Mutating an antibody against a DUF1508 domain-containing protein

One isoleucine stood out on the target, a DUF1508 domain-containing protein from Pseudomonadota. It sat in a loop between two phenylalanines of the starting antibody Fv, one from the heavy chain and one from the light. Every structure and binding outcome described here was predicted by computer, and none was measured.

Target sequence: MPATFELKTNDDNQYLFNFLNSKGELILMSSEYDNREDAVQAIKEVRTGSLMSNQIAAGKVPEGDMFFVIKDTTGSIIVKSVLYNSAMVFDNALHTVKDNACVAEIVDLTA

Starting antibody: VH: QVQLQQPGTDLVKPGASVKLSCKASGYTITKYGTHWVKQRPGQGLEWIGNIEPKFDIYNQNEKFKNKATLTVDKSSSTAYMHLSSLTSEDSAVYYCAIDDGLPLYWGQGTTLTVSS VL: DIVMTQSQKFMSTSVGDRVSVTCKASQNVENNVAWYQQKPGQSPKALIYSVSNRASGVPDRFTGSGSGTDFTLTISDVQSEDLTEYFCEQNYNFLYTFGGGTKLEIK

Modelled complex:
């Protein structure tokens, strides 16, 4: 199965999307958008940003778990990864995003 | 227009705590990360940390982990930095800044003086 | 931690000159470098981001260059208002560090 973006709505009828690897495991989560078009545009920005090292940043929560984000060209964060407690799993997830996000298709679950 | 408003000065005694404010206008405070930077007189710039509550992001220079606590109040569009156990080494100008692209956009700074 | 080194704290120049301020990173920071100008009593103002892109409203005489670990801010046709302090900055991996600063002084 190829990696995908899942576009969906929450209980408040806001749009959001997730990036899943080829096993269906969640890697990246977006914030919420008031309309579908903004969410789709954000997916396009994730695709582009995944190719740009200056738009990807890593961090840690106080407990020590690792995460990464993709930013748009204005520096605003578009998506954040799930937390990883293993450097190897973190590196594999980042590699998967860098290799696959630019070509991942949208699975639209919004209606 | 994006603007960051900081009080110009604050004077405190050693051992006290202070809460420095950074009021944002012209944007939603959570749209960008809010950064804090220390500059002692005649010295360079020292990054303290950043906060973006939308994604639960809190990064901090390890040097400041027991000194500074960063928060954001969405309802007042204000970022705060709490500094504890103040000493003369904490006397500095403290800037807030936003990451609204790759360069930081800076507030005017608050001059904190810790003096007995 | 990534250390940004500006080896010259002071540089002498004259109006109309071409001057280059250098900055060296302790490790590869790719193109995650910005430059700031700070006048006395003022907050820093962005000049350059991503090594070579001018921030909005910055005159063409300011140019940035470099890659990896070695970065340069070049000011052509120096003006009197340019005789102030410059800081490089890296923003790789959510951790920000600044160079120690370089003050441009009249010769």
């Amino acid at each position: 199965m190829p990696a995908t973006f899942e576009l969906k709505t929450n209980d408040d009828n806001q749009y959001l999307f997730n990036f899943l690897n080829s096993k269906g495991e969640l890697i990246l989560m977006s914030s919420e958008y008031d309309n579908r078009e903004d969410a789709v545009q954000a997916i396009k920005e994730v695709r582009t940003g995944s190719l740009m090292s200056n738009q990807i940043a890593a961090g840690k929560v106080p407990e020590g778990d690792m995460f990464f984000v993709i930013k748009d060209t204005t520096g605003s964060i578009i998506v954040k990864s799930v937390l990883y407690n293993s450097a190897m799993v973190f590196d594999n997830a980042l590699h998967t995003v860098k290799d696959n996000a630019c070509v991942a298709e949208i699975v639209d679950l919004t209606a | 227009q994006v603007q960051l408003q900081q009080p110009g000065t604050d004077l405190v005694k050693p051992g006290a705590s202070v809460k420095l404010s950074c009021k944002a206008s012209g944007y939603t405070i959570t749209k960008y990360g809010t950064h804090w930077v220390k500059q002692r007189p005649g010295q360079g710039l020292e990054w303290i940390g950043n906060i973006e509550p939308k994604f639960d992001i809190y990064n901090q220079n390890e040097k400041f982990k027991n000194k500074a606590t960063l928060t954001v109040d969405k309802s007042s569009s204000t970022a705060y930095m709490h500094l504890s156990s103040l000493t003369s080494e904490d006397s500095a100008v403290y800037y807030c800044a936003i990451d609204d692209g790759l360069p930081l956009y800076w507030g005017q700074g608050t001059t904190l003086t810790v003096s007995s | 931690d990534i250390v940004m080194t500006q080896s010259q704290k002071f540089m002498s120049t004259s109006v109309g000159d071409r001057v280059s301020v250098t900055c060296k990173a302790s490790q590869n920071v790719e193109n995650n470098v910005a430059w700031y100008q700070q006048k006395p009593g003022q907050s820093p103002k962005a000049l350059i981001y991503s090594v070579s892109n001018r921030a909005s409203g910055v005159p063409d005489r300011f140019t940035g260059s470099g890659s990896g670990t070695d970065f340069t801010l070049t000011i052509s046709d120096v003006q009197s208002e340019d005789l102030t302090e410059y800081f490089c900055e890296q923003n790789y991996n959510f951790l920000y560090t600044f160079g120690g600063g370089t003050k441009l002084e009249i010769k």

Residues are numbered sequentially along each chain. Antibody residues are marked heavy or light, and the isoleucine above is target Ile77. Each variant was built on and compared with the template, meaning the best design up to that point.

Variant 1. Light asparagine 32, in CDR-L1, had no lasting contact with the target and was mutated to aspartate. The change was predicted to be neutral, and the template was kept. The aspartate only grazed target Asn54, so its new charge apparently found little to interact with.

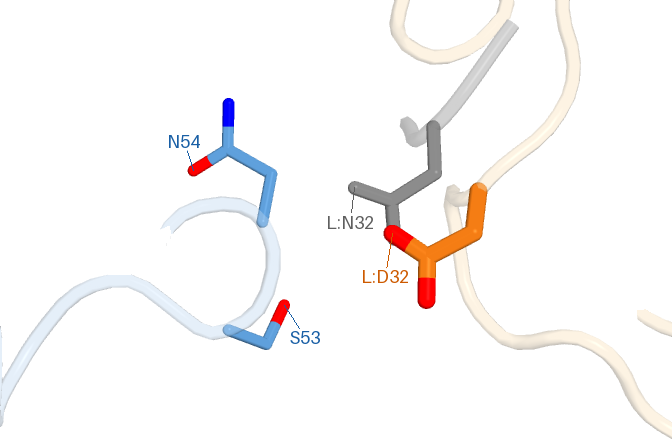
Light asparagine 32 to aspartate near target Ser53 and Asn54, with the old side chain in gray, the new one in orange and target residues in blue. Throughout, dashed lines are the polar contacts of just the one model drawn; a bond that most other predictions lack is treated as absent in the text.

Variant 2. Heavy phenylalanine 55 was changed to valine, and light glutamate 30 to phenylalanine. Heavy Phe55, in CDR-H2, had rested against target Ser30, Ser31 and the stretch from Ile77 to Lys80, with a backbone hydrogen bond to Lys80. Light Glu30, in CDR-L1, had brushed target Ser53. The variant scored below the template and was dropped. No reliable binding arrangement emerged. Valine may have been too small to cover so broad a patch, though the light mutation could also have contributed.

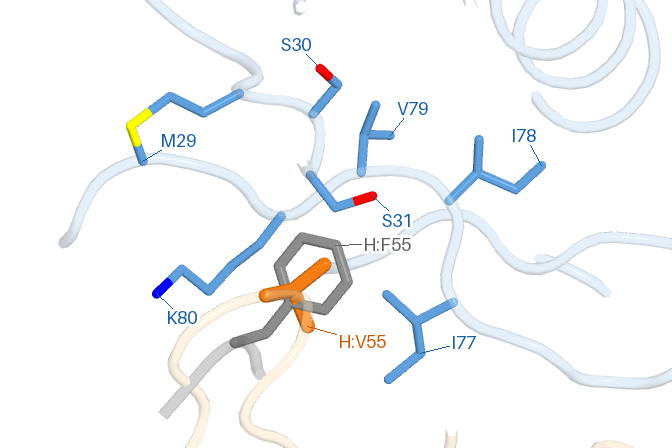
Heavy phenylalanine 55 to valine, with target Met29 to Ser31 and Ile77 to Lys80.

Variant 3. Light phenylalanine 94, in CDR-L3, became valine. Its ring had lain against target Ala57, Ala58, Phe67, Val69 and Ile77. The mutation was predicted to be deleterious and was discarded. The antibody could no longer be placed on the target with confidence. Because this was the only change, it suggested that a small hydrophobic side chain could not replace the ring on this largely nonpolar surface.

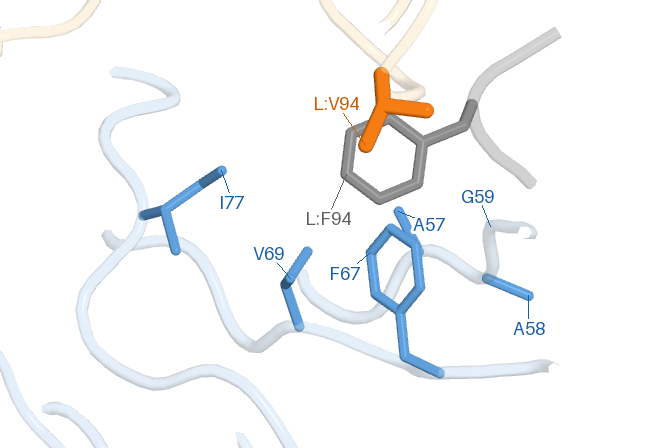
Light phenylalanine 94 to valine, with target Ala57, Ala58, Phe67, Val69 and Ile77.

Variant 4. Heavy asparagine 59, in CDR-H2, was replaced by tyrosine. It had made only glancing contact with target Gly59, Lys60 and Phe67. The variant scored about level with the template, which stayed. The tyrosine likewise just skimmed target Lys60 and Phe67, so the larger ring seemed to bury little extra surface.

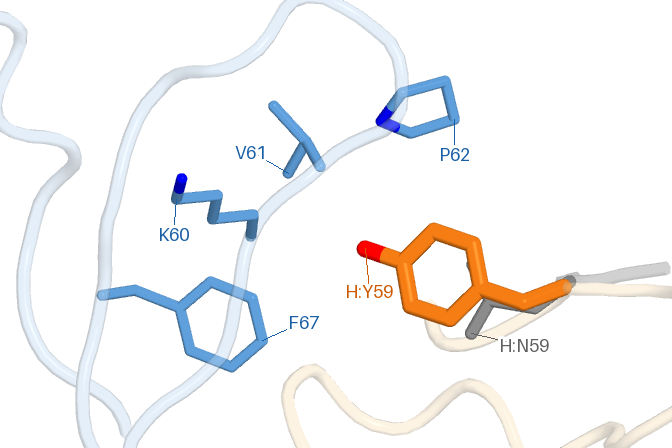
Heavy asparagine 59 to tyrosine near target Lys60, Val61, Pro62 and Phe67, with the old antibody laid onto the new pose.

Variant 5. Three mutations came together: heavy proline 53 to threonine, heavy phenylalanine 55 to leucine and light glutamate 30 to glycine. The proline, in CDR-H2, had no regular target partner, the phenylalanine covered the patch around target Ile77, and the glutamate lightly met target Ser53. This variant was predicted to bind more weakly and was set aside. Its position on the target was uncertain. Losing the ring was a plausible cause, but removing a proline and adding a glycine might also have loosened the loops.

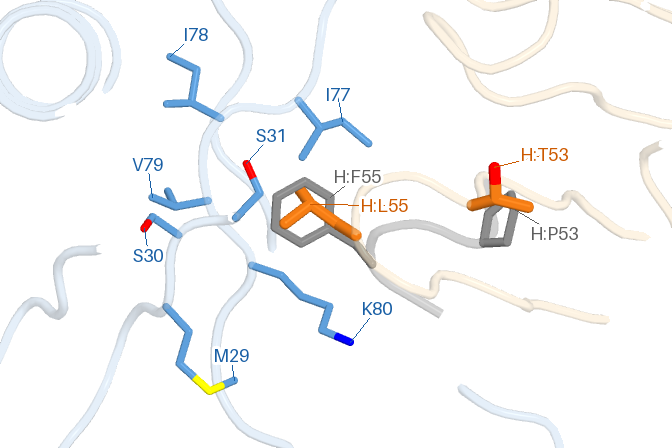
Heavy phenylalanine 55 to leucine and proline 53 to threonine, with target Met29 to Ser31 and Ile77 to Lys80.

Variant 6. Heavy phenylalanine 55 to leucine was paired with heavy glycine 101 to tyrosine. The phenylalanine spanned target Ser30, Ser31 and Ile77 to Lys80, while the glycine, in CDR-H3, shared a main-chain hydrogen bond with target Thr74. The pair was computed to be unfavorable and was not kept. Again the complex had no dependable geometry. Leucine may have matched the patch less well than a flat ring, or tyrosine may have crowded CDR-H3.

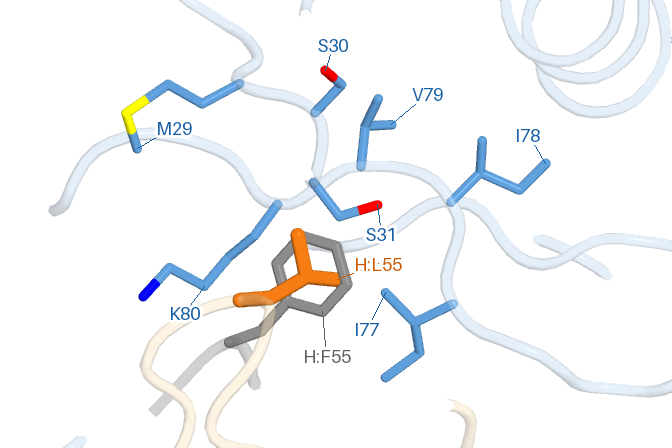
Heavy phenylalanine 55 to leucine, with target Met29 to Ser31 and Ile77 to Lys80.

Variant 7. Heavy lysine 31 was mutated to arginine, and light asparagine 93 to phenylalanine. The lysine, in CDR-H1, had a backbone hydrogen bond to target Ser76, and the asparagine, in CDR-L3, grazed target Ala57 and Ala58. The variant was predicted to bind more tightly and became the template. Heavy Arg31 kept that bond, leaned on target Ser76, and added a salt bridge to Asp72 and a hydrogen bond to Thr74. Light Phe93 settled against target Ala58, and heavy Lys54 gained a hydrogen bond to the target Ile77 backbone. Arginine's guanidinium group can serve several acceptors at once, which probably suited this polar loop, although either mutation could have supplied the gain.

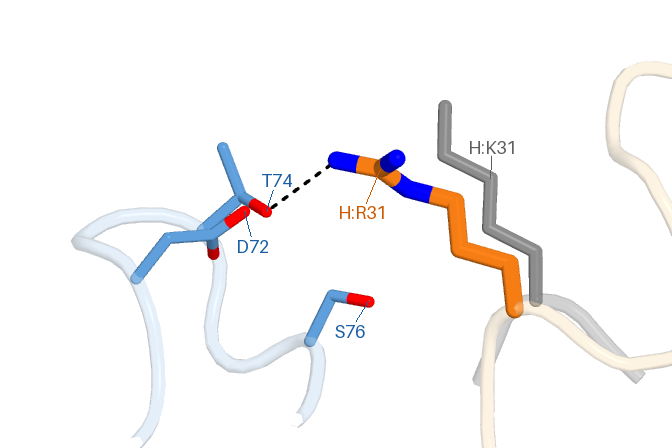
Heavy lysine 31 to arginine, with target Asp72, Thr74 and Ser76.

Variant 8. In CDR-H3, heavy aspartate 100 became glutamate and heavy glycine 101 became asparagine. The aspartate had brushed target Thr74 and Gly75, and in this template the glycine had no persistent contact. The combination was predicted to be beneficial and was carried forward. Heavy Glu100 remained marginal to target Thr74, while heavy Asn101 formed the main-chain hydrogen bond with Thr74 seen in the starting design. Replacing a flexible glycine may have steadied the loop, but the two effects were not separated.

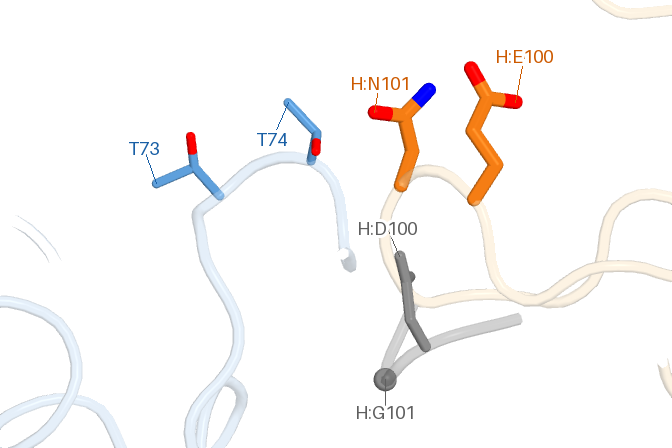
Heavy glycine 101 to asparagine and aspartate 100 to glutamate near target Thr73 and Thr74, with the old antibody laid onto the new pose.

Variant 9. Heavy arginine 31 was changed to glycine, and light phenylalanine 94 to tyrosine. The arginine had engaged target Asp72, Thr74 and Ser76. The phenylalanine had covered target Ala57 to Gly59, Phe67 and Val69, with a main-chain bond to Ala58. These mutations were predicted to destabilize the complex, so the template remained. Heavy Gly31 made only backbone bonds, to target Ser76 and Ile77, and light Tyr94 lost target Phe67 and Val69. Heavy Lys54 also gave up its bonds to target Ser76 and Ile77, and heavy Leu102 left target Gly75. Both the missing side chain and a hydroxyl near nonpolar residues could have been costly.

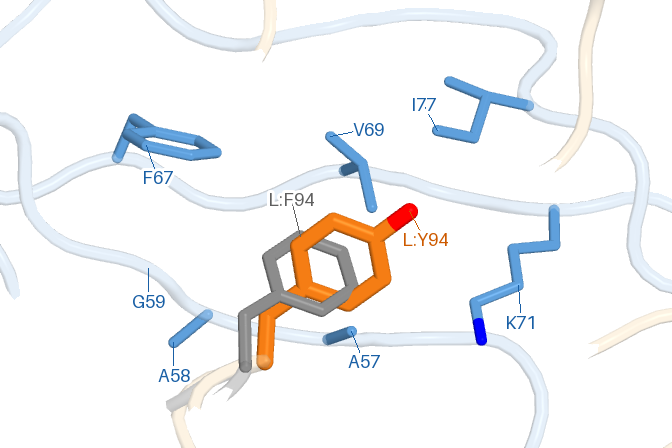
Light phenylalanine 94 to tyrosine, with target Ala57 to Gly59, Phe67, Val69, Lys71 and Ile77.

Variant 10. Heavy proline 103 went to alanine, and light phenylalanine 93 to valine. The proline, in CDR-H3, had no steady partner, whereas the phenylalanine lay on target Ala58 and Gly59. The variant scored above the template and replaced it. Heavy Ala103 stayed clear of the target, and light Val93 scarcely reached target Ala58. Elsewhere, heavy Leu102 shifted from target Gly75 to Gln55, and light Phe94 lost target Val69. Light Asn32 gained a hydrogen bond to the target Ser53 backbone, and light Ser50 gained one to target Asn54. The benefit may therefore have come indirectly, from a closer fit to the target's short helix.

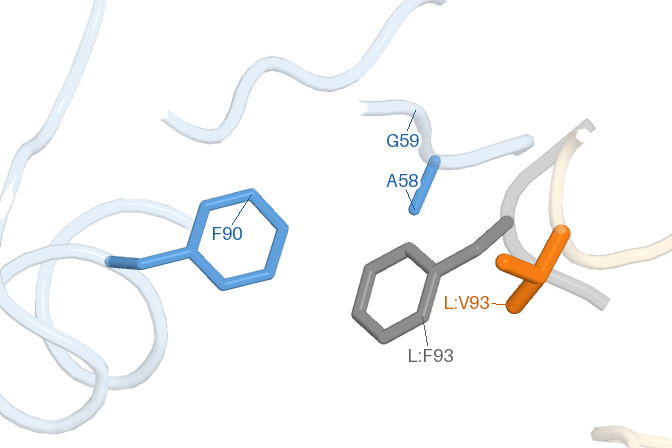
Light phenylalanine 93 to valine, with target Ala58, Gly59 and Phe90.

Variant 11. Heavy isoleucine 57 was mutated to glutamate, and heavy asparagine 101 to serine. The isoleucine, in CDR-H2, had contacted target Phe67 and Lys80, and the asparagine held the main-chain bond to target Thr74. The result was computed to be unfavorable, and neither mutation was retained. Heavy Ser101 preserved that bond. Heavy Glu57 formed a salt bridge with target Lys80 but left Phe67, while heavy Phe55 lost target Ile78 and its backbone bond to Lys80. The new ion pair may not have repaid the lost hydrophobic contact, though the serine could have shared the blame.

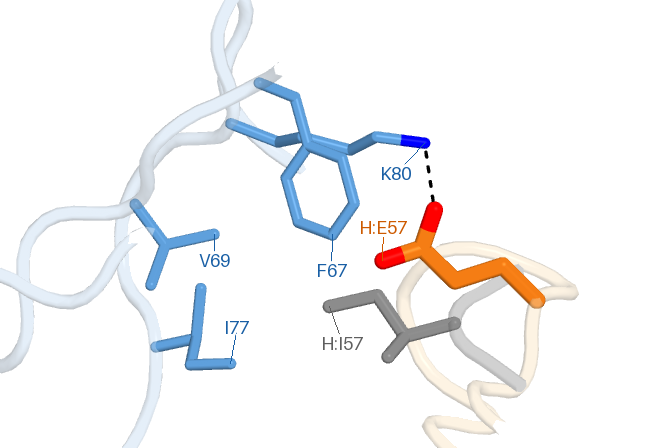
Heavy isoleucine 57 to glutamate, with target Phe67, Val69, Ile77 and Lys80.

Variant 12. Light tyrosine 92, in CDR-L3, was replaced by lysine. It had formed a main-chain hydrogen bond with target Ala58. The mutation was predicted to stabilize the complex and entered the template. Light Lys92 kept the same bond, while light Glu30 came to rest on target Ser53 and light Asn31 bonded to the target Asn54 backbone. The lysine's own contacts did not explain the gain, but removing the bulky ring perhaps let CDR-L1 approach the helix.

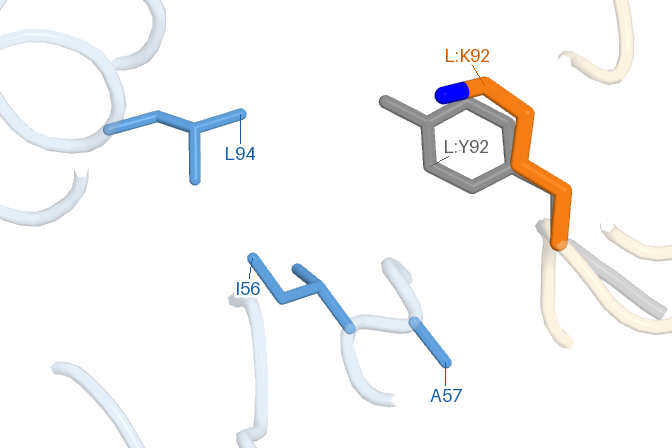
Light tyrosine 92 to lysine, with target Ile56, Ala57 and Leu94.

Variant 13. Heavy phenylalanine 55 became tyrosine, and light valine 93 became arginine. The phenylalanine still covered target Ser30, Ser31 and Ile77 to Lys80, and the valine only skimmed target Ala58. The variant scored far below the template and was abandoned. The prediction gave no trustworthy placement. The patch may have lacked room for a hydroxyl, or a long charged side chain may have disturbed CDR-L3.

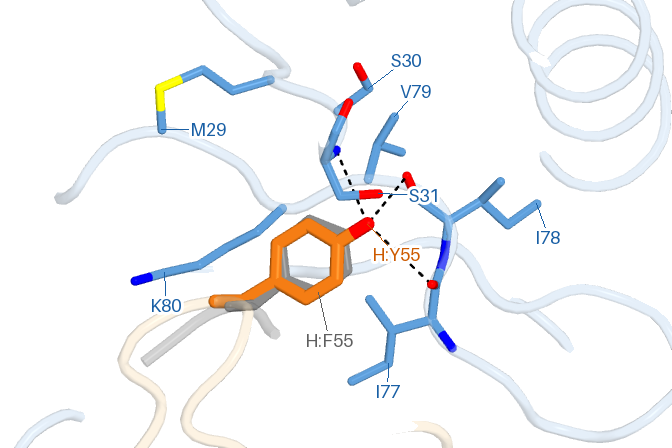
Heavy phenylalanine 55 to tyrosine, with target Met29 to Ser31 and Ile77 to Lys80.

Variant 14. Light glutamate 30 was shortened to aspartate. By now it lay against target Ser53 and formed a salt bridge with target Lys98. The change was predicted to be neutral, leaving the template as it was. Light Asp30 kept Ser53 but lost the salt bridge, and light Asn31 lost a hydrogen bond to target Ser53. These interactions apparently contributed little, as is common for polar contacts exposed to water.

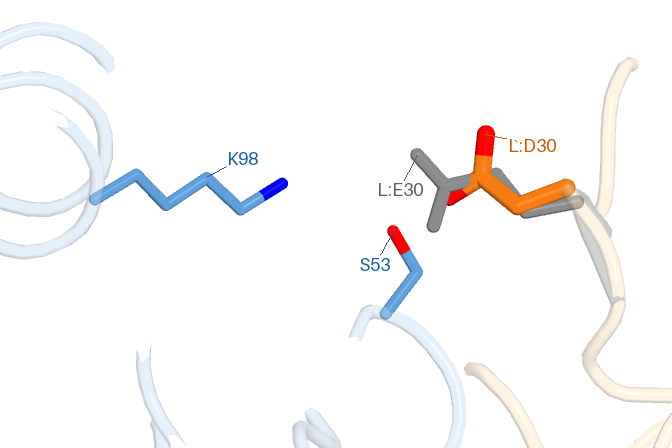
Light glutamate 30 to aspartate, with target Ser53 and Lys98.

Variant 15. Light asparagine 32 was changed to leucine, and light valine 93 to isoleucine. The asparagine had hydrogen bonded to the target Ser53 backbone, and the valine sat at the edge of target Ala58. This variant was predicted to bind much more weakly and was discarded. Light Leu32 pressed against target Ser53 and Asn54, and light Ile93 against Ala58. However, light Glu30 lost target Ser53, and light Asn31 lost its bonds to Ser53 and Asn54. Leucine's side chain cannot hydrogen bond and may have disrupted this polar network, although the isoleucine was not tested alone.

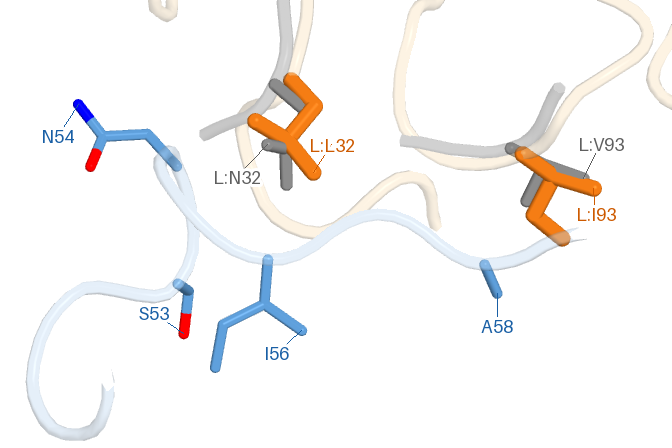
Light asparagine 32 to leucine and valine 93 to isoleucine, with target Ser53, Asn54, Ile56 and Ala58.

Variant 16. The heavy chain received three mutations: aspartate 56 to glutamine, isoleucine 57 to methionine and glutamate 100 to leucine. The aspartate had grazed target Lys80, the isoleucine lay on target Phe67 and Lys80, and the glutamate brushed target Thr74. The set was computed to be favorable and became the template. Heavy Gln56 had no lasting contact, while heavy Met57 and Leu100 kept their predecessors' partners. Heavy Tyr32 gained a hydrogen bond to target Thr74 and light Asn32 gained one to the target Ile56 backbone, while heavy Phe55 lost its bond to Lys80. Shedding two poorly paired negative charges may have helped, but no single mutation could be credited.

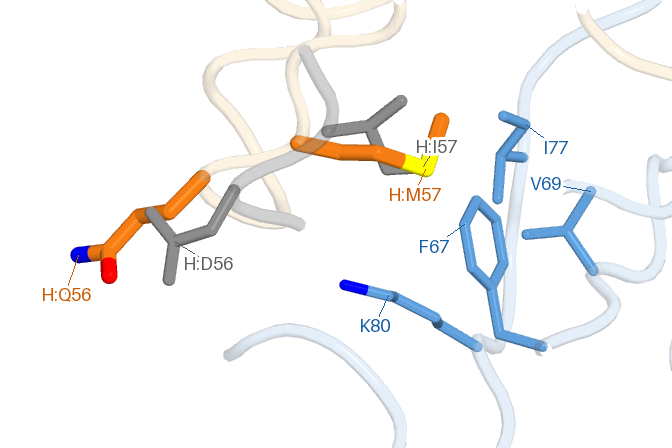
Heavy isoleucine 57 to methionine and aspartate 56 to glutamine, with target Phe67, Val69, Ile77 and Lys80.

Variant 17. Heavy phenylalanine 55 was mutated to methionine, and heavy asparagine 59 to arginine. The ring had spanned target Ser30, Ser31 and Ile77 to Lys80, and the asparagine lightly met target Lys60 and Phe67. The pair was predicted to be deleterious and was not adopted. Heavy Met55 held most of the patch and restored the backbone bond to target Lys80, but missed Ser30. Heavy Arg59 bonded to the target Lys60 backbone and lay against Val61 and Phe67. Meanwhile, light Glu30 lost target Ser53 and light Asn32 lost target Ile56, so the new heavy chain contacts may have come at the light chain's expense.

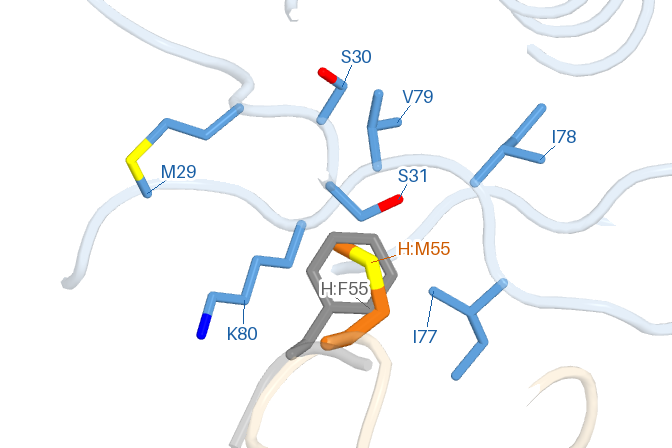
Heavy phenylalanine 55 to methionine, with target Met29 to Ser31 and Ile77 to Lys80.

Variant 18. Heavy arginine 31 was returned to lysine, and light asparagine 31 became tyrosine. The arginine had engaged target Asp72, Thr74 and Ser76, and the asparagine had hydrogen bonded to target Ser53 and Asn54. The variant scored about the same as the template, which was kept. Heavy Lys31 retained only target Ser76, light Tyr31 just grazed its predecessor's partners, and heavy Leu102 gained target Lys71. The contacts did not readily explain the tie, which suggested that neither side chain's polar bonds were essential.

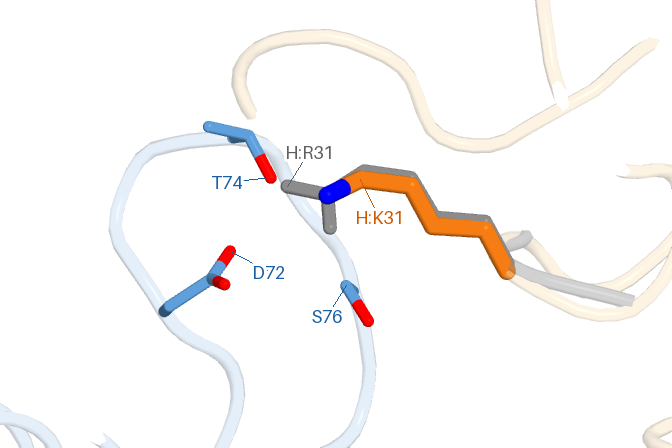
Heavy arginine 31 to lysine, with target Asp72, Thr74 and Ser76.

The best design overall was variant 16, which scored far above the starting antibody and had a confidently predicted interface. It differed from the start at heavy Arg31, Gln56, Met57, Leu100, Asn101 and Ala103, and at light Lys92 and Val93.

Final antibody: VH: QVQLQQPGTDLVKPGASVKLSCKASGYTITRYGTHWVKQRPGQGLEWIGNIEPKFQMYNQNEKFKNKATLTVDKSSSTAYMHLSSLTSEDSAVYYCAIDLNLALYWGQGTTLTVSS VL: DIVMTQSQKFMSTSVGDRVSVTCKASQNVENNVAWYQQKPGQSPKALIYSVSNRASGVPDRFTGSGSGTDFTLTISDVQSEDLTEYFCEQNKVFLYTFGGGTKLEIK

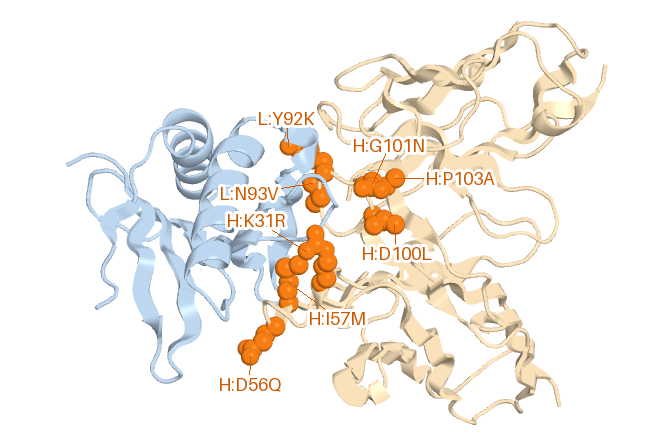
The whole final complex, with the target in pale blue, the antibody in pale orange and the side chains that differ from the start as orange spheres.

For this target, the predictions favored two phenylalanines as anchors: heavy Phe55 across target Ser30, Ser31 and Ile77 to Lys80, and light Phe94 against target Ala57, Gly59 and Phe67. Every variant that replaced either scored lower, even with tyrosine, although only light phenylalanine 94 to valine was tested alone. At heavy position 57, they favored an uncharged, hydrophobic side chain on target Phe67.

Around these anchors, the predictions favored polar partners. The target loop from Asp72 to Ser76 was met by heavy Tyr32, the heavy Asn101 main chain and heavy Arg31, where lysine also appeared tolerable. Target Lys71 paired with heavy Asp99 and light Tyr96, and the helix at target Ser53 and Asn54 with light Asn31, Asn32 and Ser50. Lysine was preferred to tyrosine at light position 92, and the best design had a small valine beside it. The changes to avoid, on these predictions, were replacing either phenylalanine, trading hydrophobic contact for charge at heavy position 57, removing the side chain at heavy position 31, and adding bulk at light positions 32 and 93 together.